The target is a TfoX N-terminal domain-containing protein from a Candidatus Rokubacteria bacterium, possibly just one domain of the full protein. The binder is a nanobody of 113 residues.

Target sequence: MPAGAGVKWPPAPAALVRRFALATGRLRGVEARKMFGYPAVFVNGNMIAGLVRDRMAIRLAAGDRERFLVLPGATPFIAMKGRVMKQWAVVPPAMLKSPAQLGRWLTRALAHGRSLAPKPVRRSRAK

Starting nanobody: QVQLVESGGGLVQPGRSLRLSCAASGYTSDIVIMAWYRQAPGKQRELVASIFDDGITGYADSVKGRFTISRDNGKNTVYLQMNSLKPEDTAVYYCNVWPEDYWGQGTQVTVSS

The site is a hydrophobic patch of strands and loops, including the target's Trp9, Met35, Phe36, Met47, Phe77 and Met85. Around it lie the target's positively charged Arg33, Arg53, Arg83, Lys86 and Lys119. Numbering runs sequentially along each chain and follows no antibody scheme.

All structures and effects on binding described here are computed predictions, not measurements. Each variant is compared with the parent, meaning the best design so far.

We begin with aspartate in place of Ser29 and asparagine in place of Asp30, both in CDR1, and tryptophan in place of Asp53 in CDR2. Ser29 rests against the target's Arg83, Asp30 meets its Met85 and the backbone of Lys86, and Asp53 lies against its Met80. The combination is expected to help, and it becomes the parent. Trp53 spreads over the target's Val52, Ala79 and Met80, Asn30 hydrogen-bonds to the backbone of its Val84, and Asp29 finds no lasting partner. An aromatic ring plausibly suits that nonpolar surface better than a carboxylate, though the three mutations share the credit.

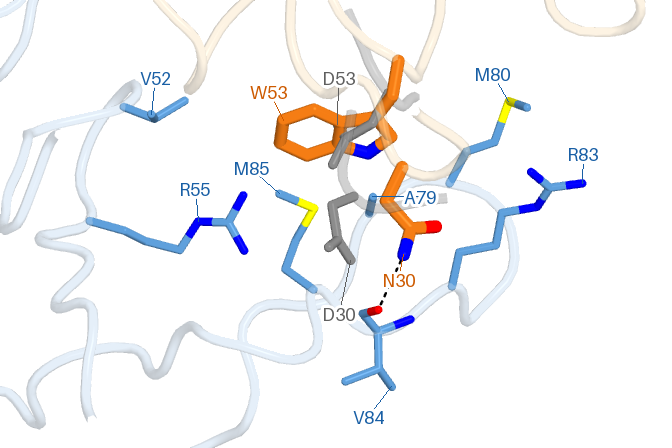
Tryptophan in place of Asp53 and asparagine in place of Asp30 near the target's Val52, Ala79, Met80 and Val84, with old side chains gray, new ones orange and target residues blue. Only one of the repeated predictions is pictured each time, with dashes for its possible hydrogen bonds; the text goes by what most predictions agree on, which may be fewer bonds.

In CDR3, the next variant has aspartate in place of Asn96, which touches the target's Phe36. This is expected to make no real difference, so the parent stays. Aspartate keeps the contact, suggesting that the similar shape matters more here than the charge.

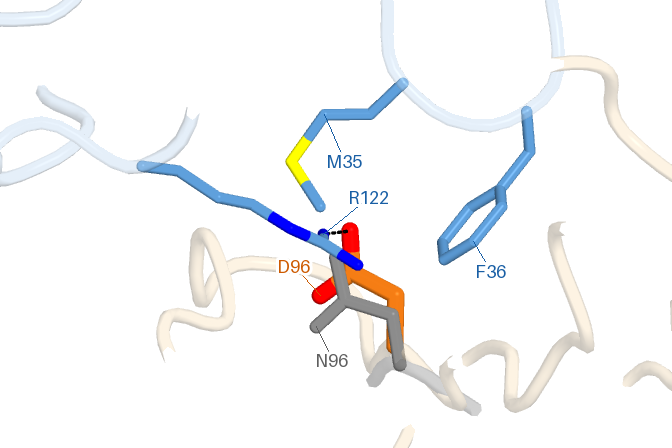
Aspartate in place of Asn96, with the target's Met35, Phe36 and Arg122.

Now take phenylalanine in place of Asp29 and lysine in place of Asn30. Of the old residues, only Asn30 engages the target, through the backbone of Val84. Binding is expected to stay about the same, and neither mutation is kept. Phe29 has no stable contact either, while Lys30 only grazes the target's Ala79 and Met85. The added bulk apparently finds little to hold.

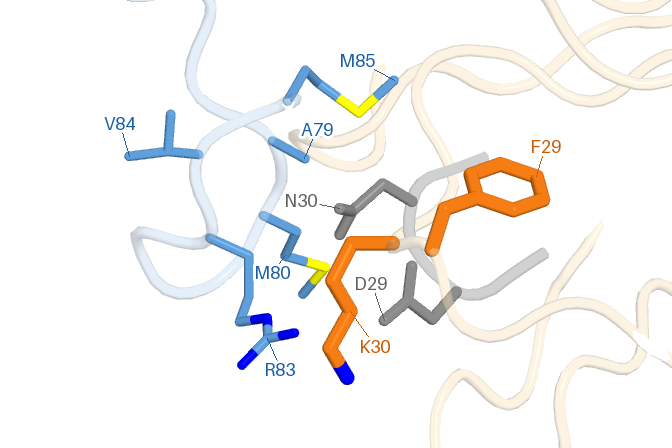
Phenylalanine in place of Asp29 and lysine in place of Asn30, near the target's Ala79, Arg83, Val84 and Met85.

Another variant puts valine in place of Thr28 in CDR1 and tryptophan in place of Tyr102 in CDR3. Thr28 has no regular partner, while Tyr102 lies along the target's Lys119 and hydrogen-bonds to it. The pair is expected to help and is carried forward. Trp102 stays against that lysine without the hydrogen bond, and Val28 remains out of contact. Elsewhere, the binder's Asp29 forms a salt bridge with the target's Arg83, and its Ile31 makes a backbone hydrogen bond with the target's Met80. Part of the gain may therefore come from how CDR1 settles.

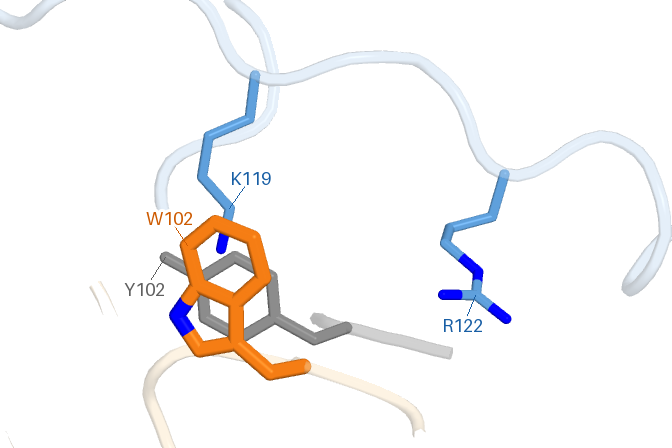
Tryptophan in place of Tyr102, with the target's Lys119 and Arg122.

Consider phenylalanine in place of Ile31, valine in place of Met34 and arginine in place of Trp98. Ile31 and Met34 both touch the target's Met80, while Trp98, in CDR3, sits among its Met35, Phe36, Met47, Val52 and Phe77. These mutations are expected to hurt badly and are dropped. The prediction cannot place the nanobody reliably, so there are no new contacts to read. A charge in the hydrophobic seat of Trp98 is the natural suspect, although the other mutations may contribute.

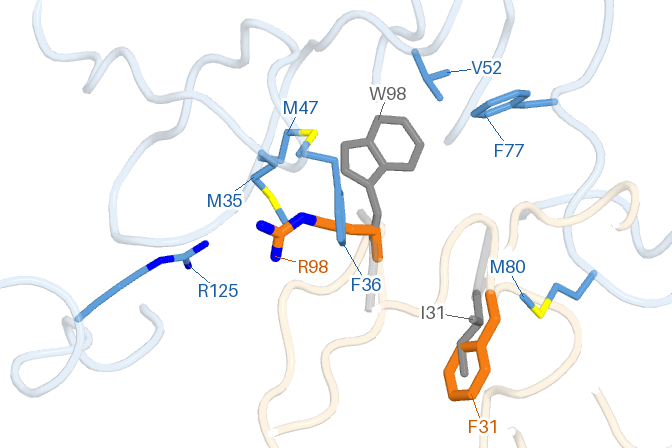
Arginine in place of Trp98 and phenylalanine in place of Ile31, overlaid on the parent's pose with the target's Met35, Phe36, Met47, Phe77 and Met80.

The following variant has aspartate in place of Asn30, tyrosine in place of Phe52 and aspartate in place of Trp53. Asn30 touches the target's Met85, Phe52 meets its Trp9, Tyr38, Val52 and Arg53, and Trp53 covers its Arg55, Ala79 and Met80. This set is expected to hurt greatly, and the parent stands. Asp30 still reaches the target's Met85, but Tyr52 keeps only its Arg53, and Asp53 brings a charge against its Ala79 and Met80. Lost nonpolar contact in CDR2 is a likely cause.

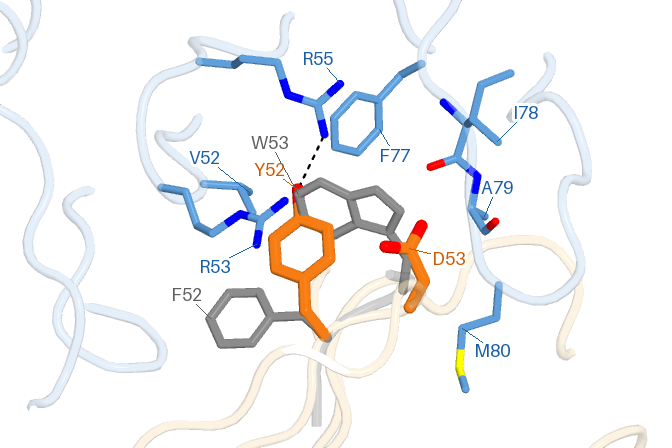
Tyrosine in place of Phe52 and aspartate in place of Trp53, near the target's Val52, Arg53, Ala79 and Met80.

Also in CDR2 is glycine in place of Ser50, a residue that presses against the target's Trp9. This mutation is expected to help, and it joins the parent. Glycine only brushes the ring, and no new contact explains the gain. Perhaps removing the hydroxyl relieves crowding beside the tryptophan.

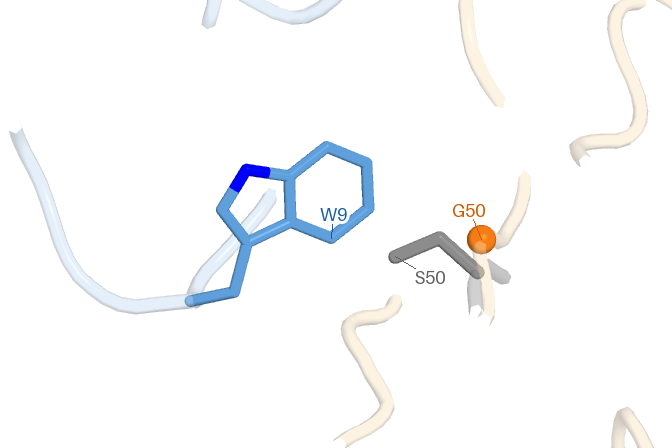
Glycine in place of Ser50, beside the target's Trp9.

Back in CDR1, we have leucine in place of Asp29, which in this parent forms a salt bridge with the target's Arg83. The change is expected to hurt, so aspartate remains. Leucine makes no lasting contact, and the lost charge pair probably explains the result. Notice that phenylalanine was tolerated here, alongside another mutation, when Asp29 had no salt bridge to lose.

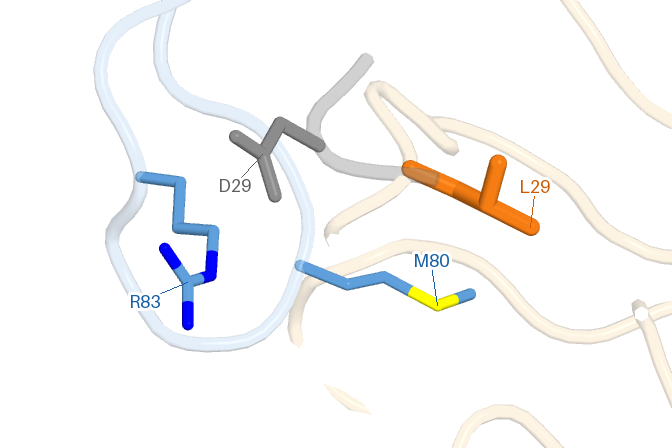
Leucine in place of Asp29, with the target's Met80 and Arg83.

The same loop next receives leucine in place of Val28, aspartate in place of Val32 and lysine in place of Ile33. Val28 has no settled contact, Val32 touches the target's Phe77 and Met85, and Ile33 touches its Phe36. Together they are expected to hurt severely, and none is retained. Leu28 gains a backbone hydrogen bond to the target's Arg83. Asp32 and Lys33 keep the old neighbors and add the target's Ala79 and Val52, respectively. Charged groups shed water at a cost, and these nonpolar surroundings probably cannot repay it.

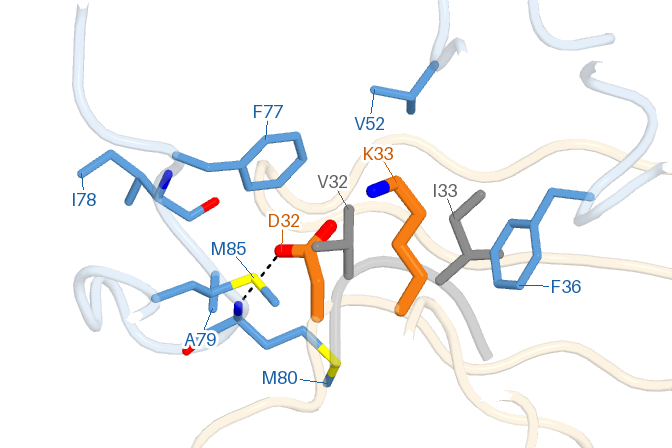
Aspartate in place of Val32 and lysine in place of Ile33, among the target's Phe36, Val52, Phe77 and Met85.

One variant combines serine in place of Thr57 and aspartate in place of Tyr59, in CDR2, with histidine in place of Asp101, in CDR3. Thr57 skims the target's Lys8, Tyr59 bonds to that lysine backbone to backbone, and Asp101 forms a salt bridge with the target's Arg33 beside Met35. The trio is expected to hurt and is set aside. Ser57 and Asp59 make only glancing contacts, and His101 offers the target's Arg33 a hydrogen bond instead of a charge pair. Losing either the backbone bond or the salt bridge could account for the decline.

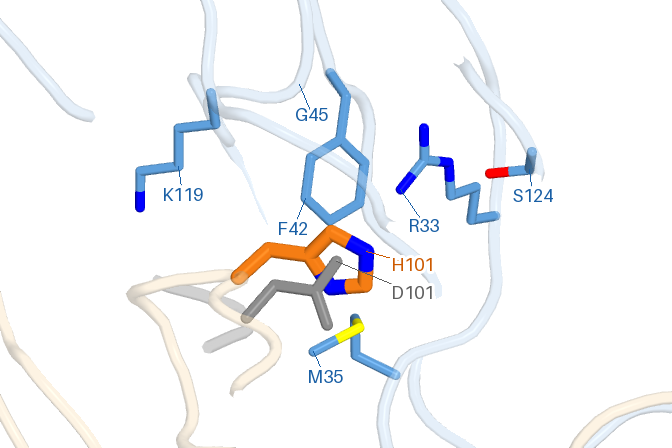
Histidine in place of Asp101, with the target's Arg33, Met35 and Phe42.

Next come leucine in place of Tyr27 and threonine in place of Met34, in CDR1, with methionine in place of Phe52. Tyr27 grazes the target's Lys86, Met34 now has no regular contact, and Phe52 lies against the target's Trp9, Tyr38, Val52 and Arg53. The variant is expected to help and becomes the parent. Met52 keeps those neighbors except Val52, which the binder's Val32 picks up. Leu27 and Thr34 contribute little directly, but the binder's Asp29 gains a salt bridge to the target's Lys86, and Asn30 settles against the same lysine. Flexible methionine and a reseated CDR1 may both play a part.

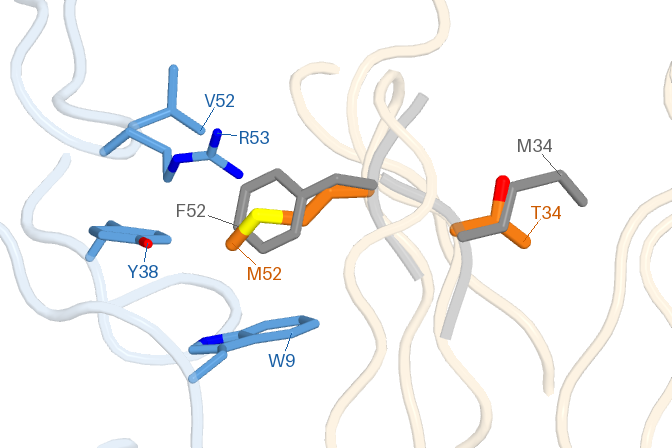
Methionine in place of Phe52 and threonine in place of Met34, with the target's Trp9, Tyr38, Val52 and Arg53.

Now examine serine in place of Ile56 in CDR2, aspartate in place of Glu100 and glutamate in place of Asp101. Ile56 rests on the target's Pro10, Glu100 lightly contacts its Lys119, and Asp101 pairs with its Arg33 beside Met35 and Phe42. These changes are expected to hurt a great deal and are discarded. Ser56 hydrogen-bonds to the target's Trp9 and Arg53, Asp100 forms a salt bridge with its Lys119, and Glu101 keeps the one with its Arg33. However, the nonpolar contacts at positions 56 and 101 disappear, and the binder's Asn30 lets go of the target. The new polar bonds apparently do not make up for this.

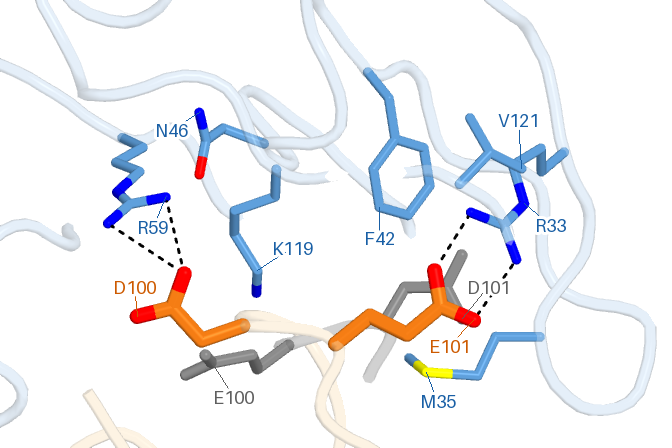
Aspartate in place of Glu100 and glutamate in place of Asp101, near the target's Arg33, Met35, Phe42 and Lys119.

A variant spanning all three loops has arginine in place of Val32, glutamine in place of Trp53 and glutamine in place of Asp101. Val32 touches the target's Val52, Phe77 and Met85, Trp53 its Arg53 and Ala79, and Asp101 its Arg33, Met35 and Phe42. It is expected to hurt heavily, leaving the parent in place. Arg32 leaves the hydrophobic patch and approaches the like charge of the target's Arg83. Gln53 bonds to the backbone of the target's Ile78, and Gln101 reduces the salt bridge to a hydrogen bond. Any of these shifts could contribute.

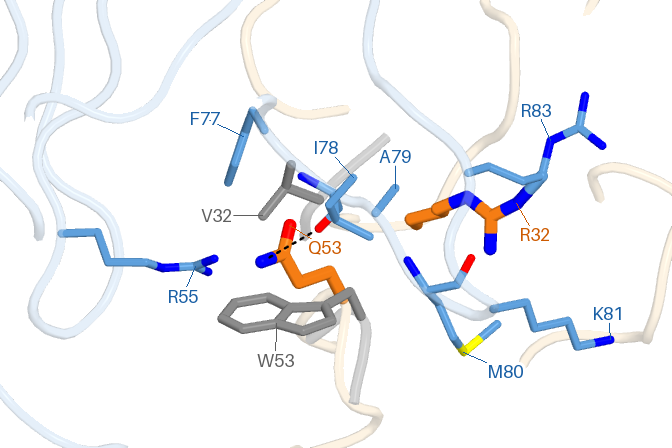
Arginine in place of Val32 and glutamine in place of Trp53, near the target's Phe77, Ile78, Met80 and Arg83.

Take phenylalanine in place of Leu27, phenylalanine in place of Ile56 and serine in place of Asp101. Leu27 brushes the target's Lys86 and Gln87, Ile56 touches its Pro10, and Asp101 pairs with its Arg33. The mutations are expected to hurt and are not adopted. Phe27 loses touch, while Phe56 adds the target's Trp9. Ser101 stays against the target's Met35 and Phe42 without the salt bridge, a loss that may outweigh the added aromatic contact.

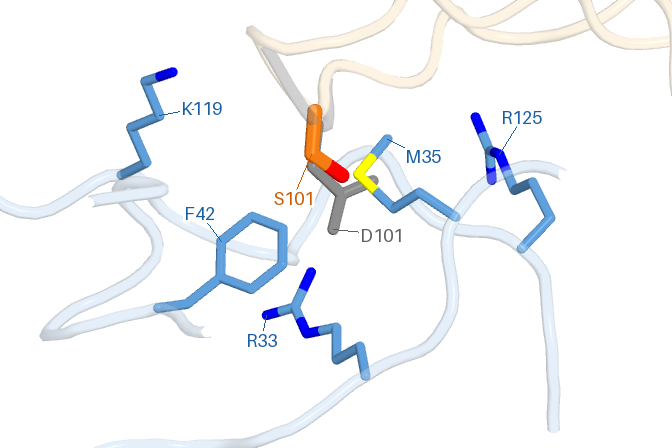
Serine in place of Asp101, with the target's Arg33, Met35 and Phe42.

Then there is serine in place of Asn30, with asparagine in place of Asp101. Asn30 lies against the target's Met85 and Lys86 and bonds to the latter's backbone, while Asp101 holds the target's Arg33. This pair is expected to hurt sharply and is left behind. Ser30 merely skims the target's Met85, and Asn101 keeps the nonpolar neighbors but loses the arginine. Small as they look, the mutations seem to loosen two separate parts of the interface at once.

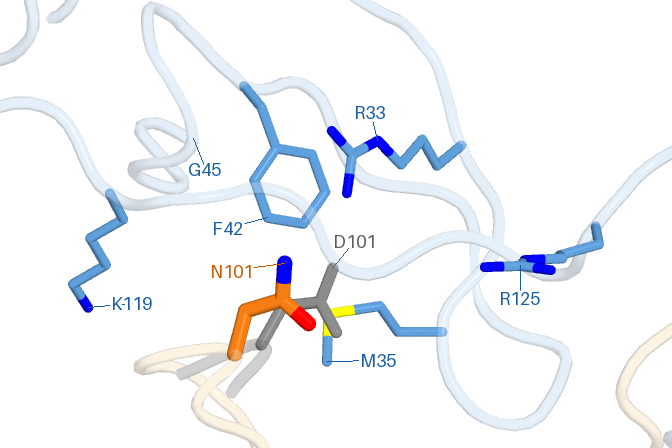
Asparagine in place of Asp101, with the target's Arg33, Met35 and Phe42.

Another combination is aspartate in place of Asn30, tyrosine in place of Met52 and aspartate in place of Trp53. The old residues touch, in order, the target's Met85 and Lys86, its Trp9, Tyr38 and Arg53, and its Arg53 and Ala79. Again the set is expected to hurt greatly, and the parent is unchanged. This time Tyr52 keeps its neighbors and adds hydrogen bonds, while Asp53 bonds to the backbone of the target's Met80 and Asp30 loses its Lys86. Lost contact at position 52 therefore cannot be the whole story, and suspicion shifts toward the aspartates.

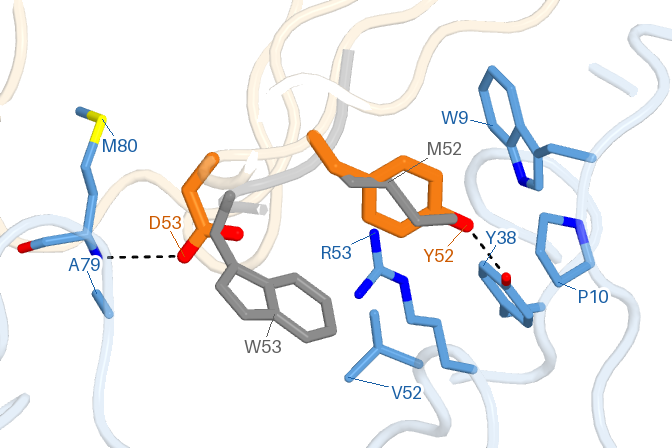
Tyrosine in place of Met52 and aspartate in place of Trp53, near the target's Trp9, Tyr38, Arg53 and Met80.

A single mutation puts valine in place of Asp101, the partner of the target's Arg33 and neighbor of its Met35 and Phe42. It is expected to hurt, so aspartate stays. Valine preserves both nonpolar contacts but cannot pair with arginine. With no other mutation present, this is the clearest sign that the salt bridge matters.

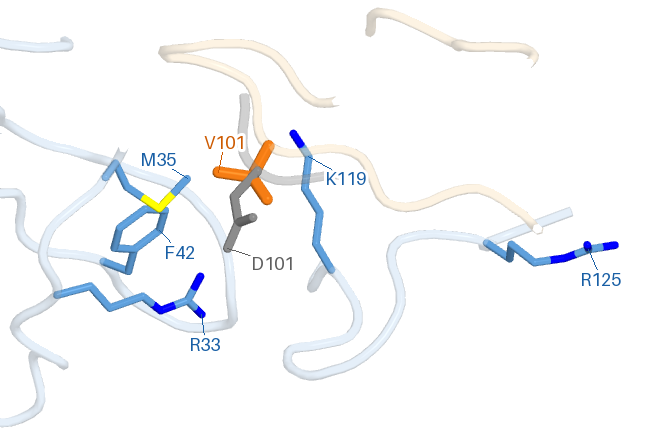
Valine in place of Asp101, with the target's Arg33, Met35 and Phe42.

Consider aspartate in place of Leu27, isoleucine in place of Asn30 and glutamine in place of Trp102. Leu27 and Trp102 only graze the target, near Lys86 and Lys119 respectively, whereas Asn30 hydrogen-bonds to the backbone of its Lys86. The variant is expected to hurt and is passed over. Asp27 finds no partner, Gln102 stays peripheral, and Ile30 loses the hydrogen bond. The binder's Asp29 also releases the target's Lys86, so a looser CDR1 is a reasonable explanation.

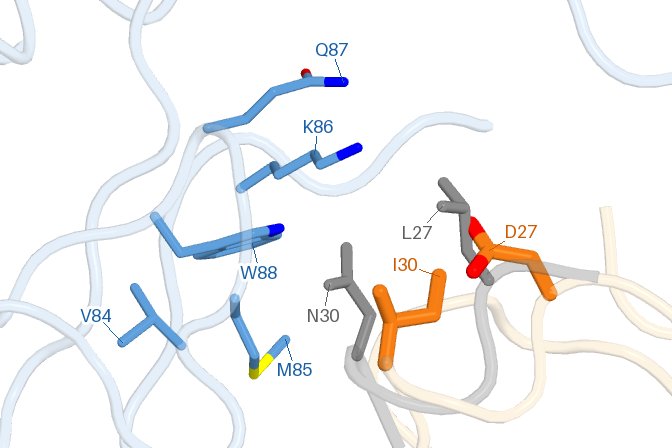
Aspartate in place of Leu27 and isoleucine in place of Asn30, near the target's Met85, Lys86 and Gln87.

In CDR2, take glutamate in place of Asp54, which forms a salt bridge with the target's Arg53. This conservative mutation is expected to hurt and is not kept. The salt bridge survives, so the contacts offer little explanation. The longer side chain may simply pay more to be held still.

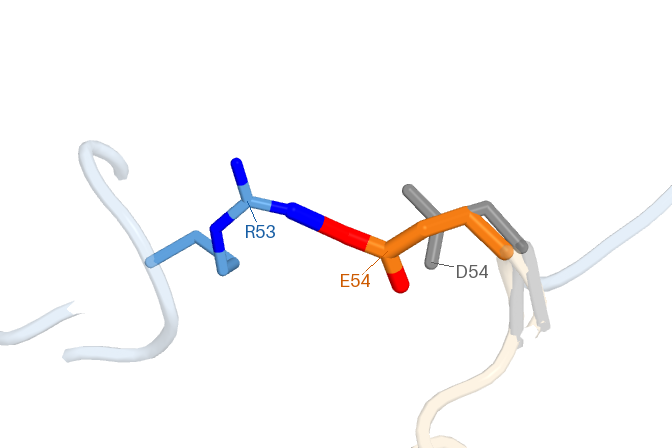
Glutamate in place of Asp54, with the target's Arg53.

The best design overall is the variant that introduced Leu27, Thr34 and Met52, which also inherits Val28, Asp29, Asn30, Gly50, Trp53 and Trp102. It is predicted to bind far better than the starting nanobody, with a confidently modelled interface.

Final nanobody: QVQLVESGGGLVQPGRSLRLSCAASGLVDNIVITAWYRQAPGKQRELVAGIMWDGITGYADSVKGRFTISRDNGKNTVYLQMNSLKPEDTAVYYCNVWPEDWWGQGTQVTVSS

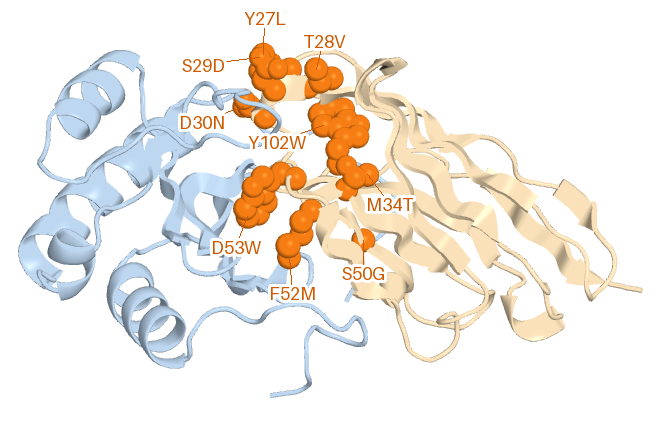
The whole final complex, with the target pale blue, the binder pale orange and side chains that differ from the start shown as orange spheres.

For this target, the predictions favor a nonpolar center. The binder's Trp98 and Pro99 cover the target's Met35, Phe36, Met47 and Trp88, while its Val32 and Ile33 meet the target's Phe77, Met85 and Phe36. In CDR2, the favored arrangement is glycine at 50 and methionine at 52 beside the target's Trp9, with tryptophan at 53 over its Ala79. Of these, only the glycine was tested alone.

Around that center, the predictions favor aspartates facing the target's positive charges: position 29 toward Arg83 and Lys86, position 54 toward Arg53, and position 101 toward Arg33. Asparagine at binder position 30 adds a hydrogen bond to the target's backbone. They disfavor variants that put charges at binder positions 32, 33, 53 or 98, remove an established salt bridge, or lengthen Asp54. Extra polar contacts are not expected to rescue a design that gives up its nonpolar fit.